Interviewer: The target is a bacterial DUF190 domain-containing protein: MTGIYLKFYVHEHHQHHGILLYEWLLERAKKLGIHGGSAFRAIAGFGQHGVLHEDHFFELAGNLPVEVVFMVSDEEAAQLLELIRQEKMHIFYVKIPAEYGVSNGE

The starting nanobody, numbered sequentially, is: QVQLVESGGGLVQPGGSLRLSCVASGFTSSDDNSNWFRQAPGKEREFVAGVFGDDDDTYYADSVKGRFTVSRDDAKNTVYLQMNSLKPEDTGVYYCKRYDEDRNISLWGQGTQVTVSS

Co-folded model of the target and the binder:
Amino acid sequence: MTGIYLKFYVHEHHQHHGILLYEWLLERAKKLGIHGGSAFRAIAGFGQHGVLHEDHFFELAGNLPVEVVFMVSDEEAAQLLELIRQEKMHIFYVKIPAEYGVSNGE
Amino acid sequence: QVQLVESGGGLVQPGGSLRLSCVASGFTSSDDNSNWFRQAPGKEREFVAGVFGDDDDTYYADSVKGRFTVSRDDAKNTVYLQMNSLKPEDTGVYYCKRYDEDRNISLWGQGTQVTVSS
Repeated sequence: MTGIYLKFYVHEHHQHHGILLYEWLLERAKKLGIHGGSAFRAIAGFGQHGVLHEDHFFELAGNLPVEVVFMVSDEEAAQLLELIRQEKMHIFYVKIPAEYGVSNGE
Repeated sequence: QVQLVESGGGLVQPGGSLRLSCVASGFTSSDDNSNWFRQAPGKEREFVAGVFGDDDDTYYADSVKGRFTVSRDDAKNTVYLQMNSLKPEDTGVYYCKRYDEDRNISLWGQGTQVTVSS
């Protein structure tokens, strides 16, 4: 199968509509019919997009990056990205064209 | 057996309005996410608008925001797309897509043609 490996980088304690942003991303993706997604907590990190770099490392509990990833079709990526854009959120993301499948255990 | 049937397309002049309907049958949940996509000749299918069934949250492509409104009527198992201030660029085949949460599958209708020209 071909599609997009879609990655988002968000702050662990950033909230959207009263829940954590990475939880909101996972919940919305599930409701769109995206079959799977994962959130990975960074042990440390820094960045430039709306974050003060010098404070990030020393505020580990409040500022750690979370990488949220999905394997999606073009339509699914479009749905999720338009939803995020409508929410007026500034989320760094990466789209990687990908070929993917499920291994045969034989 | 599940099915989506779009209707309401047609020929309209620029600045005009149309209302599309997507009638669902065989679905077991009213909470399903429903969406409209469109495809112009020679182009890829593009997202237009969507609505989440659980909280009625709506979202729109920039090209239609402020002109199109998606809504639902659970009693009729129908999703609507109200299209106002139509432009020639809105011409294409409009498809509804519904994620059947209980079956974990996405389904597409056959599409309805919308043509905006003078």

Designer: All structures and changes in binding here are computed, not measured.

Interviewer: What do D55E and Y59V in CDR2 do alongside K97E in CDR3?

Designer: Predicted binding is greatly reduced from the start, our template. There, D55 pairs with target R28, Y59 rests on target Q79 and L83, and K97 hydrogen-bonds to Q79. Valine's smaller surface or the charge reversal could matter, but the candidate has no reliable pose.

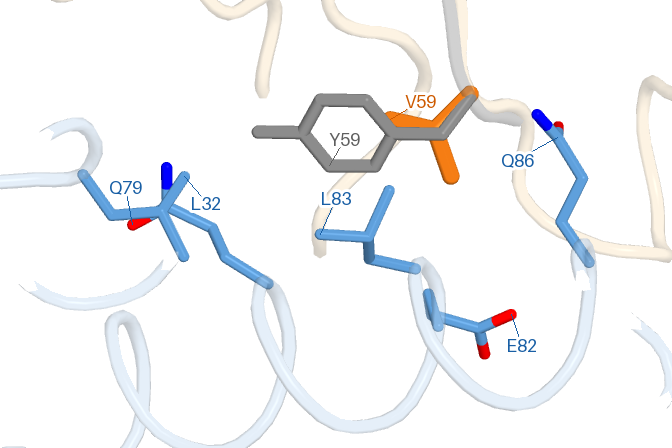
Y59V overlaid on the template's pose near target Q79 and L83, with the old side chain gray, the new orange and target residues blue. The close-ups each come from a single predicted structure, whose polar contacts are dashed; the text follows the consensus of the predictions, so the two can differ.

Interviewer: And F52L in CDR2 with K97T?

Designer: That comes out far behind in the prediction. F52 nestles among the target's helical R28, K31, L32 and L83, which leucine may cover less well, while threonine may not reach Q79. The new contacts are uncertain.

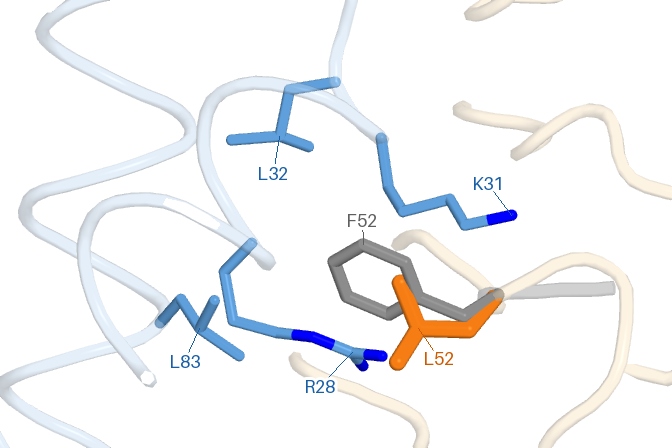
F52L overlaid on the template's pose near target R28, K31, L32 and L83.

Interviewer: What about Y59S, with E101Q and N104Q in CDR3?

Designer: The candidate is far inferior by the score, with no dependable placement. It gives up the ring at 59 and E101's salt bridge to target K31, and lengthens the side chain hydrogen-bonded to target H35. Any could contribute.

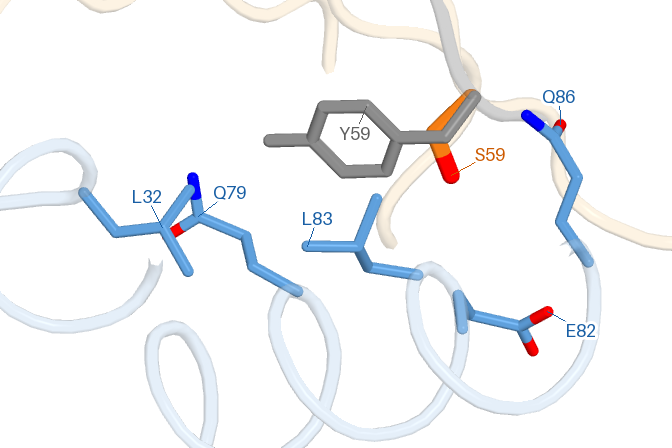
Y59S overlaid on the template's pose near target Q79 and L83.

Interviewer: Suppose we combine F52Y, D55L and K97N?

Designer: A much weaker binder is expected. Leucine cannot replace D55's salt bridge to target R28, position 52 gains a hydroxyl, and asparagine shortens the reach toward target Q79. Without a trustworthy pose, these remain possible causes.

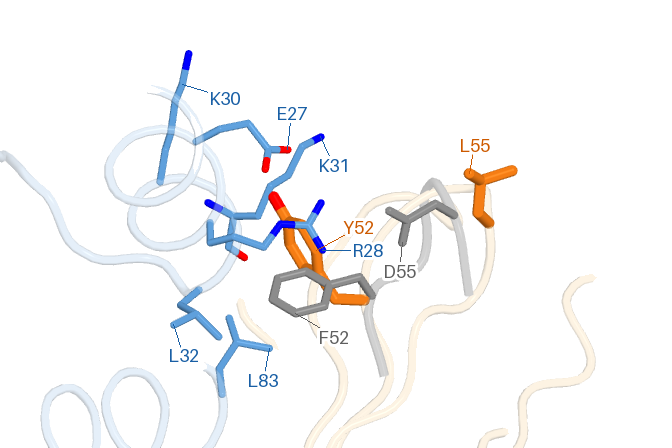
F52Y and D55L overlaid on the template's pose near target R28, K31 and L32.

Interviewer: How does F52L fare with D54N, also in CDR2?

Designer: The pair is predicted to be very harmful, and its placement is unclear. D54 bridges to target R28 and K31 but lies near acidic E27. Neutralizing it would ease that repulsion at the price of the bridges, while the ring at 52 goes too.

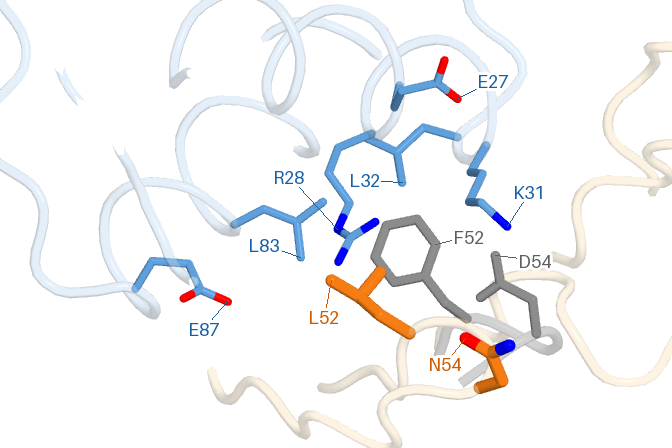
F52L and D54N near target E27, R28, K31 and L32.

Interviewer: What happens with Y59F and, in CDR3, Y99H?

Designer: Predicted binding is improved, and this becomes the template. F59 keeps target Q79 and L83 and adds E82 and Q86, perhaps settling better along the helix without a hydroxyl. H99 touches target K31, L32 and G33 as tyrosine does, and D54 now also leans on K31. Neither edit is isolated.

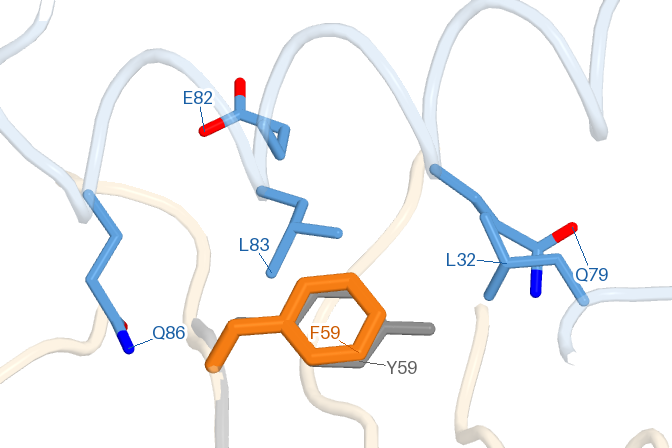
Y59F near target Q79, E82, L83 and Q86.

Interviewer: How about E101D and I105E, both in CDR3?

Designer: They come out behind in the prediction. D101 keeps the salt bridge to target K31, lies against that lysine and adds a bridge to K30. Position 105 makes no lasting contact either way, so the contacts don't explain the decline.

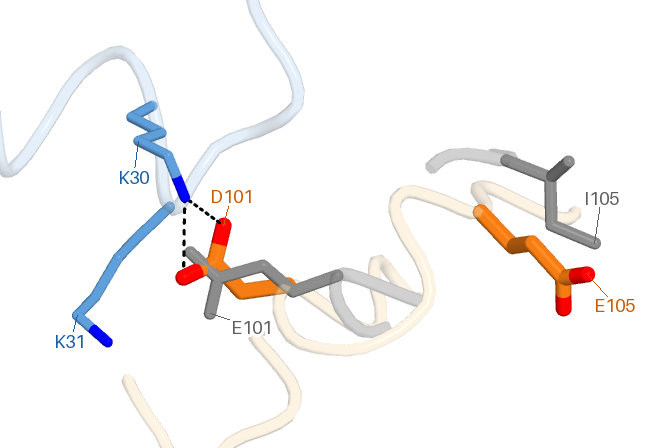
E101D and I105E with target K30 and K31.

Interviewer: What do F52W and D54V give?

Designer: A large drop in predicted binding, and no reliable pose. Tryptophan may crowd the space F52 fills, and valine cannot form D54's salt bridges with target R28 and K31.

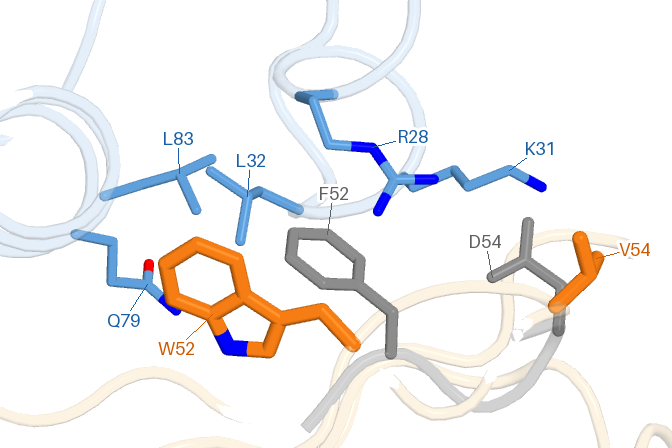
F52W and D54V overlaid on the template's pose near target R28, K31 and L32.

Interviewer: And F52N with T58N in CDR2?

Designer: That candidate is far inferior by the score, its contacts unresolved. A small polar residue probably suits target L32 and L83 poorly. T58 hydrogen-bonds to target Q86 through backbone, so its replacement's effect is harder to judge.

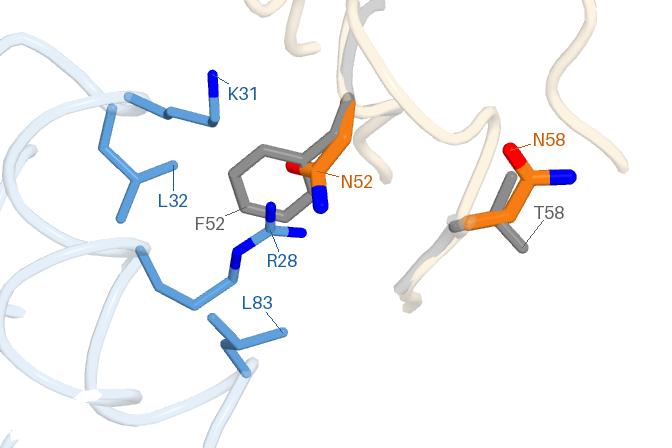
F52N and T58N overlaid on the template's pose near target L32 and L83.

Interviewer: What if N33D in CDR1 accompanies F52Y?

Designer: Together they are predicted to be very harmful. Binder N33 rests against target L32, as does F52, so a charge and a hydroxyl may both land beside a hydrophobic residue. No dependable pose confirms this.

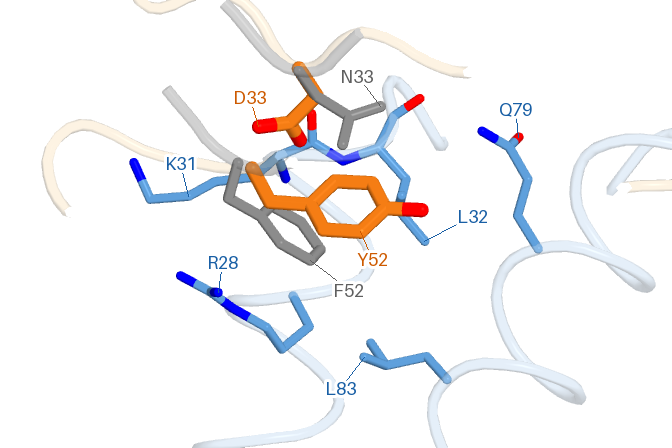
F52Y and N33D overlaid on the template's pose near target K31, L32 and L83.

Interviewer: How do N33T and F59Y compare with the template?

Designer: A weaker binder is expected. T33 trades contact with target L32 for K31, hydrogen-bonding to its backbone. Y59 gains L32 and a hydrogen bond to Q79 but loses E82 and Q86. Binder K97 also loses its bond to Q79, and framework W108 leaves target E75. The losses may outweigh the new bonds.

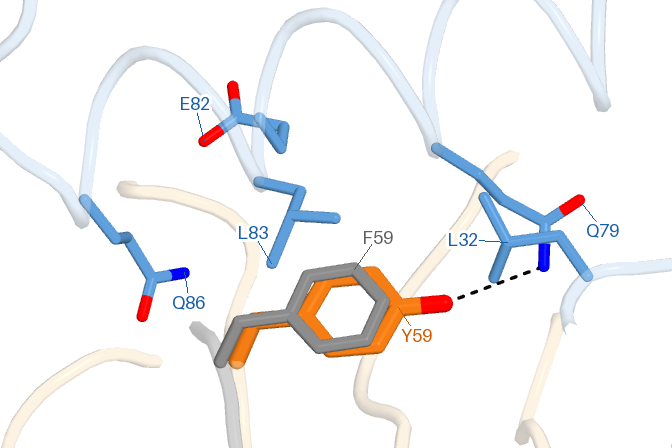
F59Y near target L32, Q79, E82, L83 and Q86.

Interviewer: What about T58I with S106K in CDR3?

Designer: Predicted binding falls sharply, leaving the pose uncertain. S106 only grazes target G33, so a long, charged lysine may not fit there. Isoleucine might also disturb the backbone hydrogen bond between position 58 and target Q86.

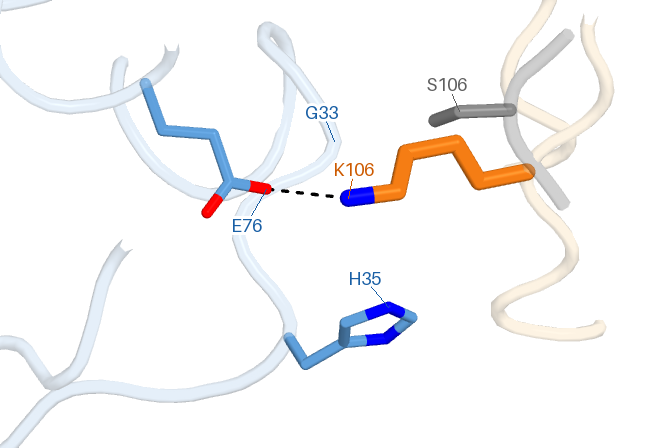
S106K near target G33, H35 and E76.

Interviewer: And D57E in CDR2 with K97R?

Designer: They come out far behind in the prediction, with no clear placement, although both preserve charge. Glutamate retains D57's negative charge near target E87, and bulkier arginine may not reproduce K97's bond to target Q79.

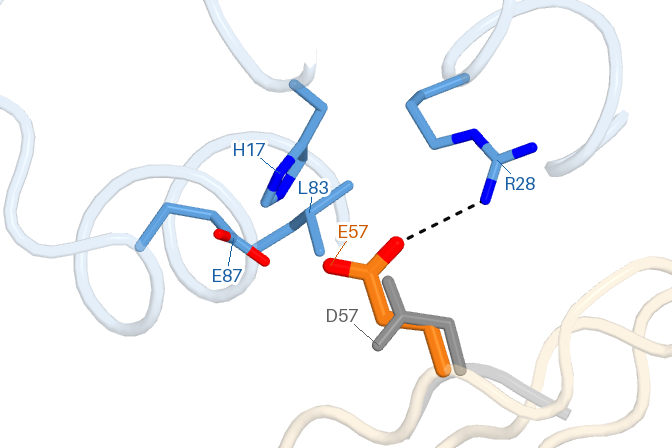
D57E near target R28, L83 and E87.

Interviewer: What does N33T do with D57S?

Designer: The pair is predicted to be helpful, and both edits enter the template. T33 again exchanges target L32 for a hydrogen bond to K31's backbone. S57 brushes target R28 and removes the like charge near E87, plausibly easing repulsion. F59 gains target L32, while K97 loses its bond to Q79, so that bond appears dispensable.

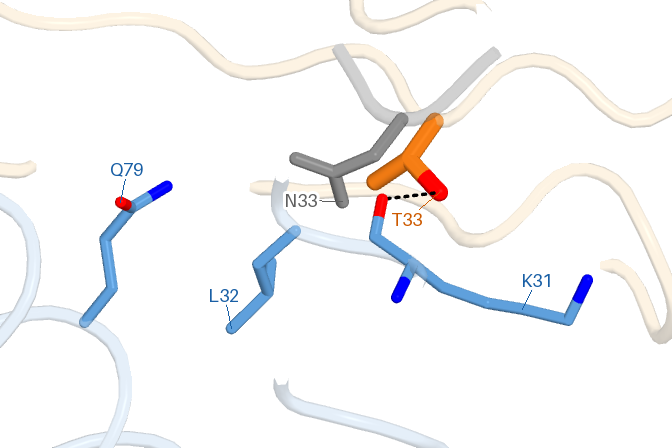
N33T near target K31, L32 and Q79.

Interviewer: How about D54T, K97R and H99D together?

Designer: The candidate is far inferior by the score and cannot be placed reliably. Threonine forfeits the salt bridges to target R28 and K31, and aspartate puts charge where H99 meets target L32 and G33. Arginine enlarges a residue that now only skims L32 and Q79.

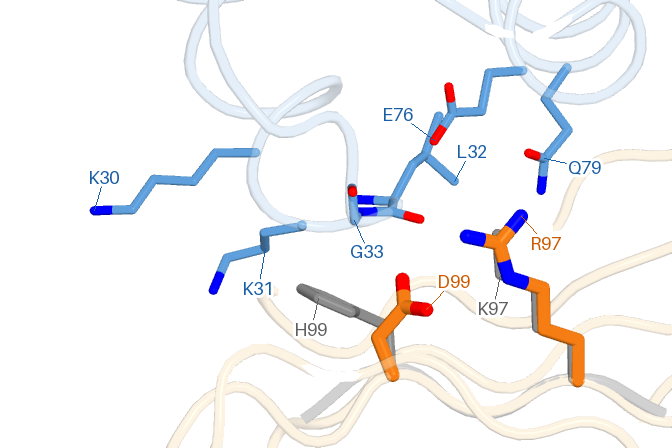
H99D and K97R overlaid on the template's pose near target L32, G33 and Q79.

Interviewer: What about D31Q in CDR1, G53F in CDR2, and E101D?

Designer: A stronger binder is expected, so all three join the template. Binder Q31 hydrogen-bonds to target K31, where D31 has no steady partner. E101 bridges to target K30 and K31, whereas D101 bridges only to K30 and lies against K31. Position 53 has no persistent contact before or after, and F59 picks up target E82. The new hydrogen bond may help, but the credit cannot be divided.

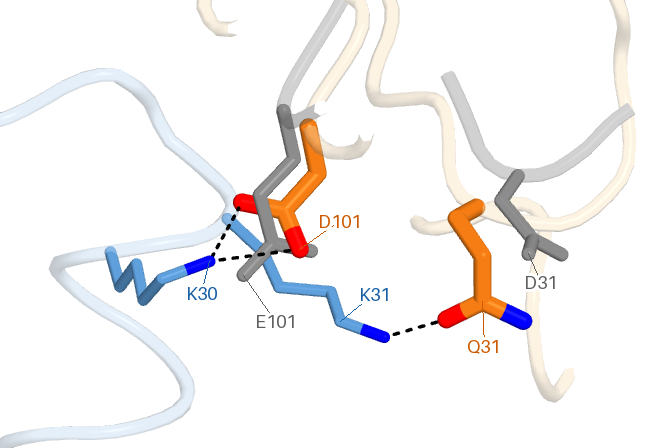
E101D and D31Q near target K30 and K31.

Interviewer: And D54P with F59L?

Designer: Predicted binding is much reduced, with no trustworthy pose. Proline removes the charge facing target R28 and K31 and constrains the loop. Leucine may not span target L32, Q79, E82, L83 and Q86 as F59 does.

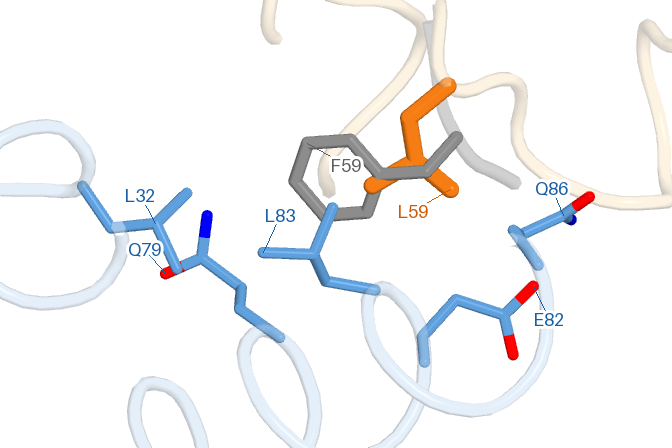
F59L near target L32, Q79, E82, L83 and Q86.

Interviewer: What do F52Y and F59N do?

Designer: They are predicted to be very harmful, and the new contacts are unknown. Both phenylalanines cover target L32 and L83, so adding a hydroxyl to one and swapping the other for a small amide probably spoils hydrophobic packing.

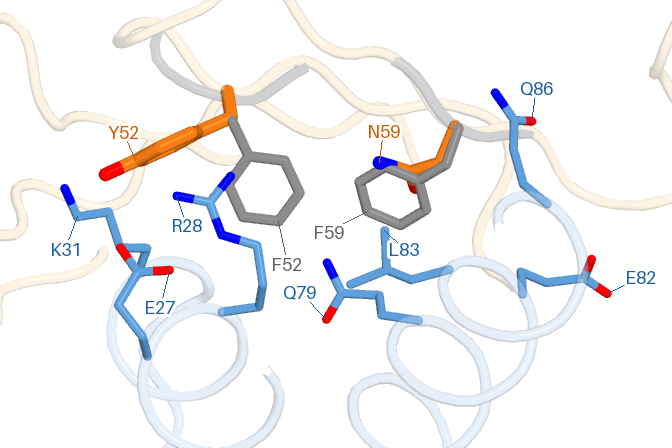
F59N and F52Y overlaid on the template's pose near target K31, Q79 and L83.

Interviewer: Which design is best overall?

Designer: The template carrying D31Q, N33T, G53F, D57S, Y59F, Y99H and E101D is far ahead of the start in the prediction, with a moderately confident interface. Its sequence is: QVQLVESGGGLVQPGGSLRLSCVASGFTSSQDTSNWFRQAPGKEREFVAGVFFDDDSTFYADSVKGRFTVSRDDAKNTVYLQMNSLKPEDTGVYYCKRHDDDRNISLWGQGTQVTVSS

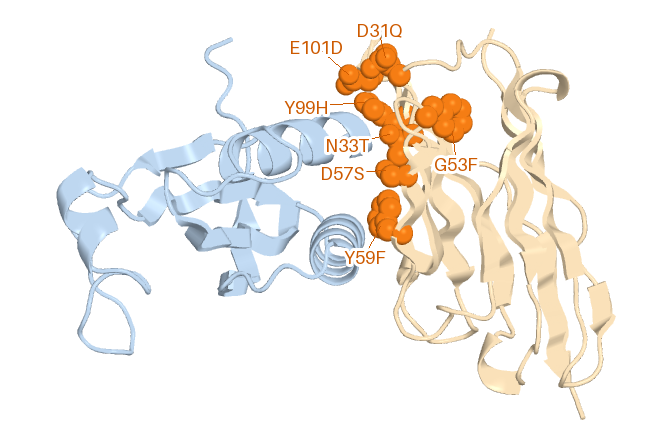
The final complex, with the target pale blue, the binder pale orange and side chains differing from the start as orange spheres.

Interviewer: What does this target want from a binder?

Designer: The predictions favor phenylalanines at binder 52 and 59, covering target L32, L83 and their helical neighbors. Around them, aspartates at 54, 55 and 101 meet the target's basic R28, K31 and K30. Binder Q31 and T33 hydrogen-bond to K31, and H99 rests by L32 and G33. Along the other helix, binder N35, F37 and F47 engage target Q79, while framework R45 and D62 pair with target E75 and R85.

They also favor a small, neutral residue at 57 over an acid near target E87. Avoid replacing F52 or D54, or losing the ring at 59: every such candidate falls far behind in the prediction. So does every candidate replacing K97, despite its slight final role. Edits always come in groups, however, so these preferences are inferences.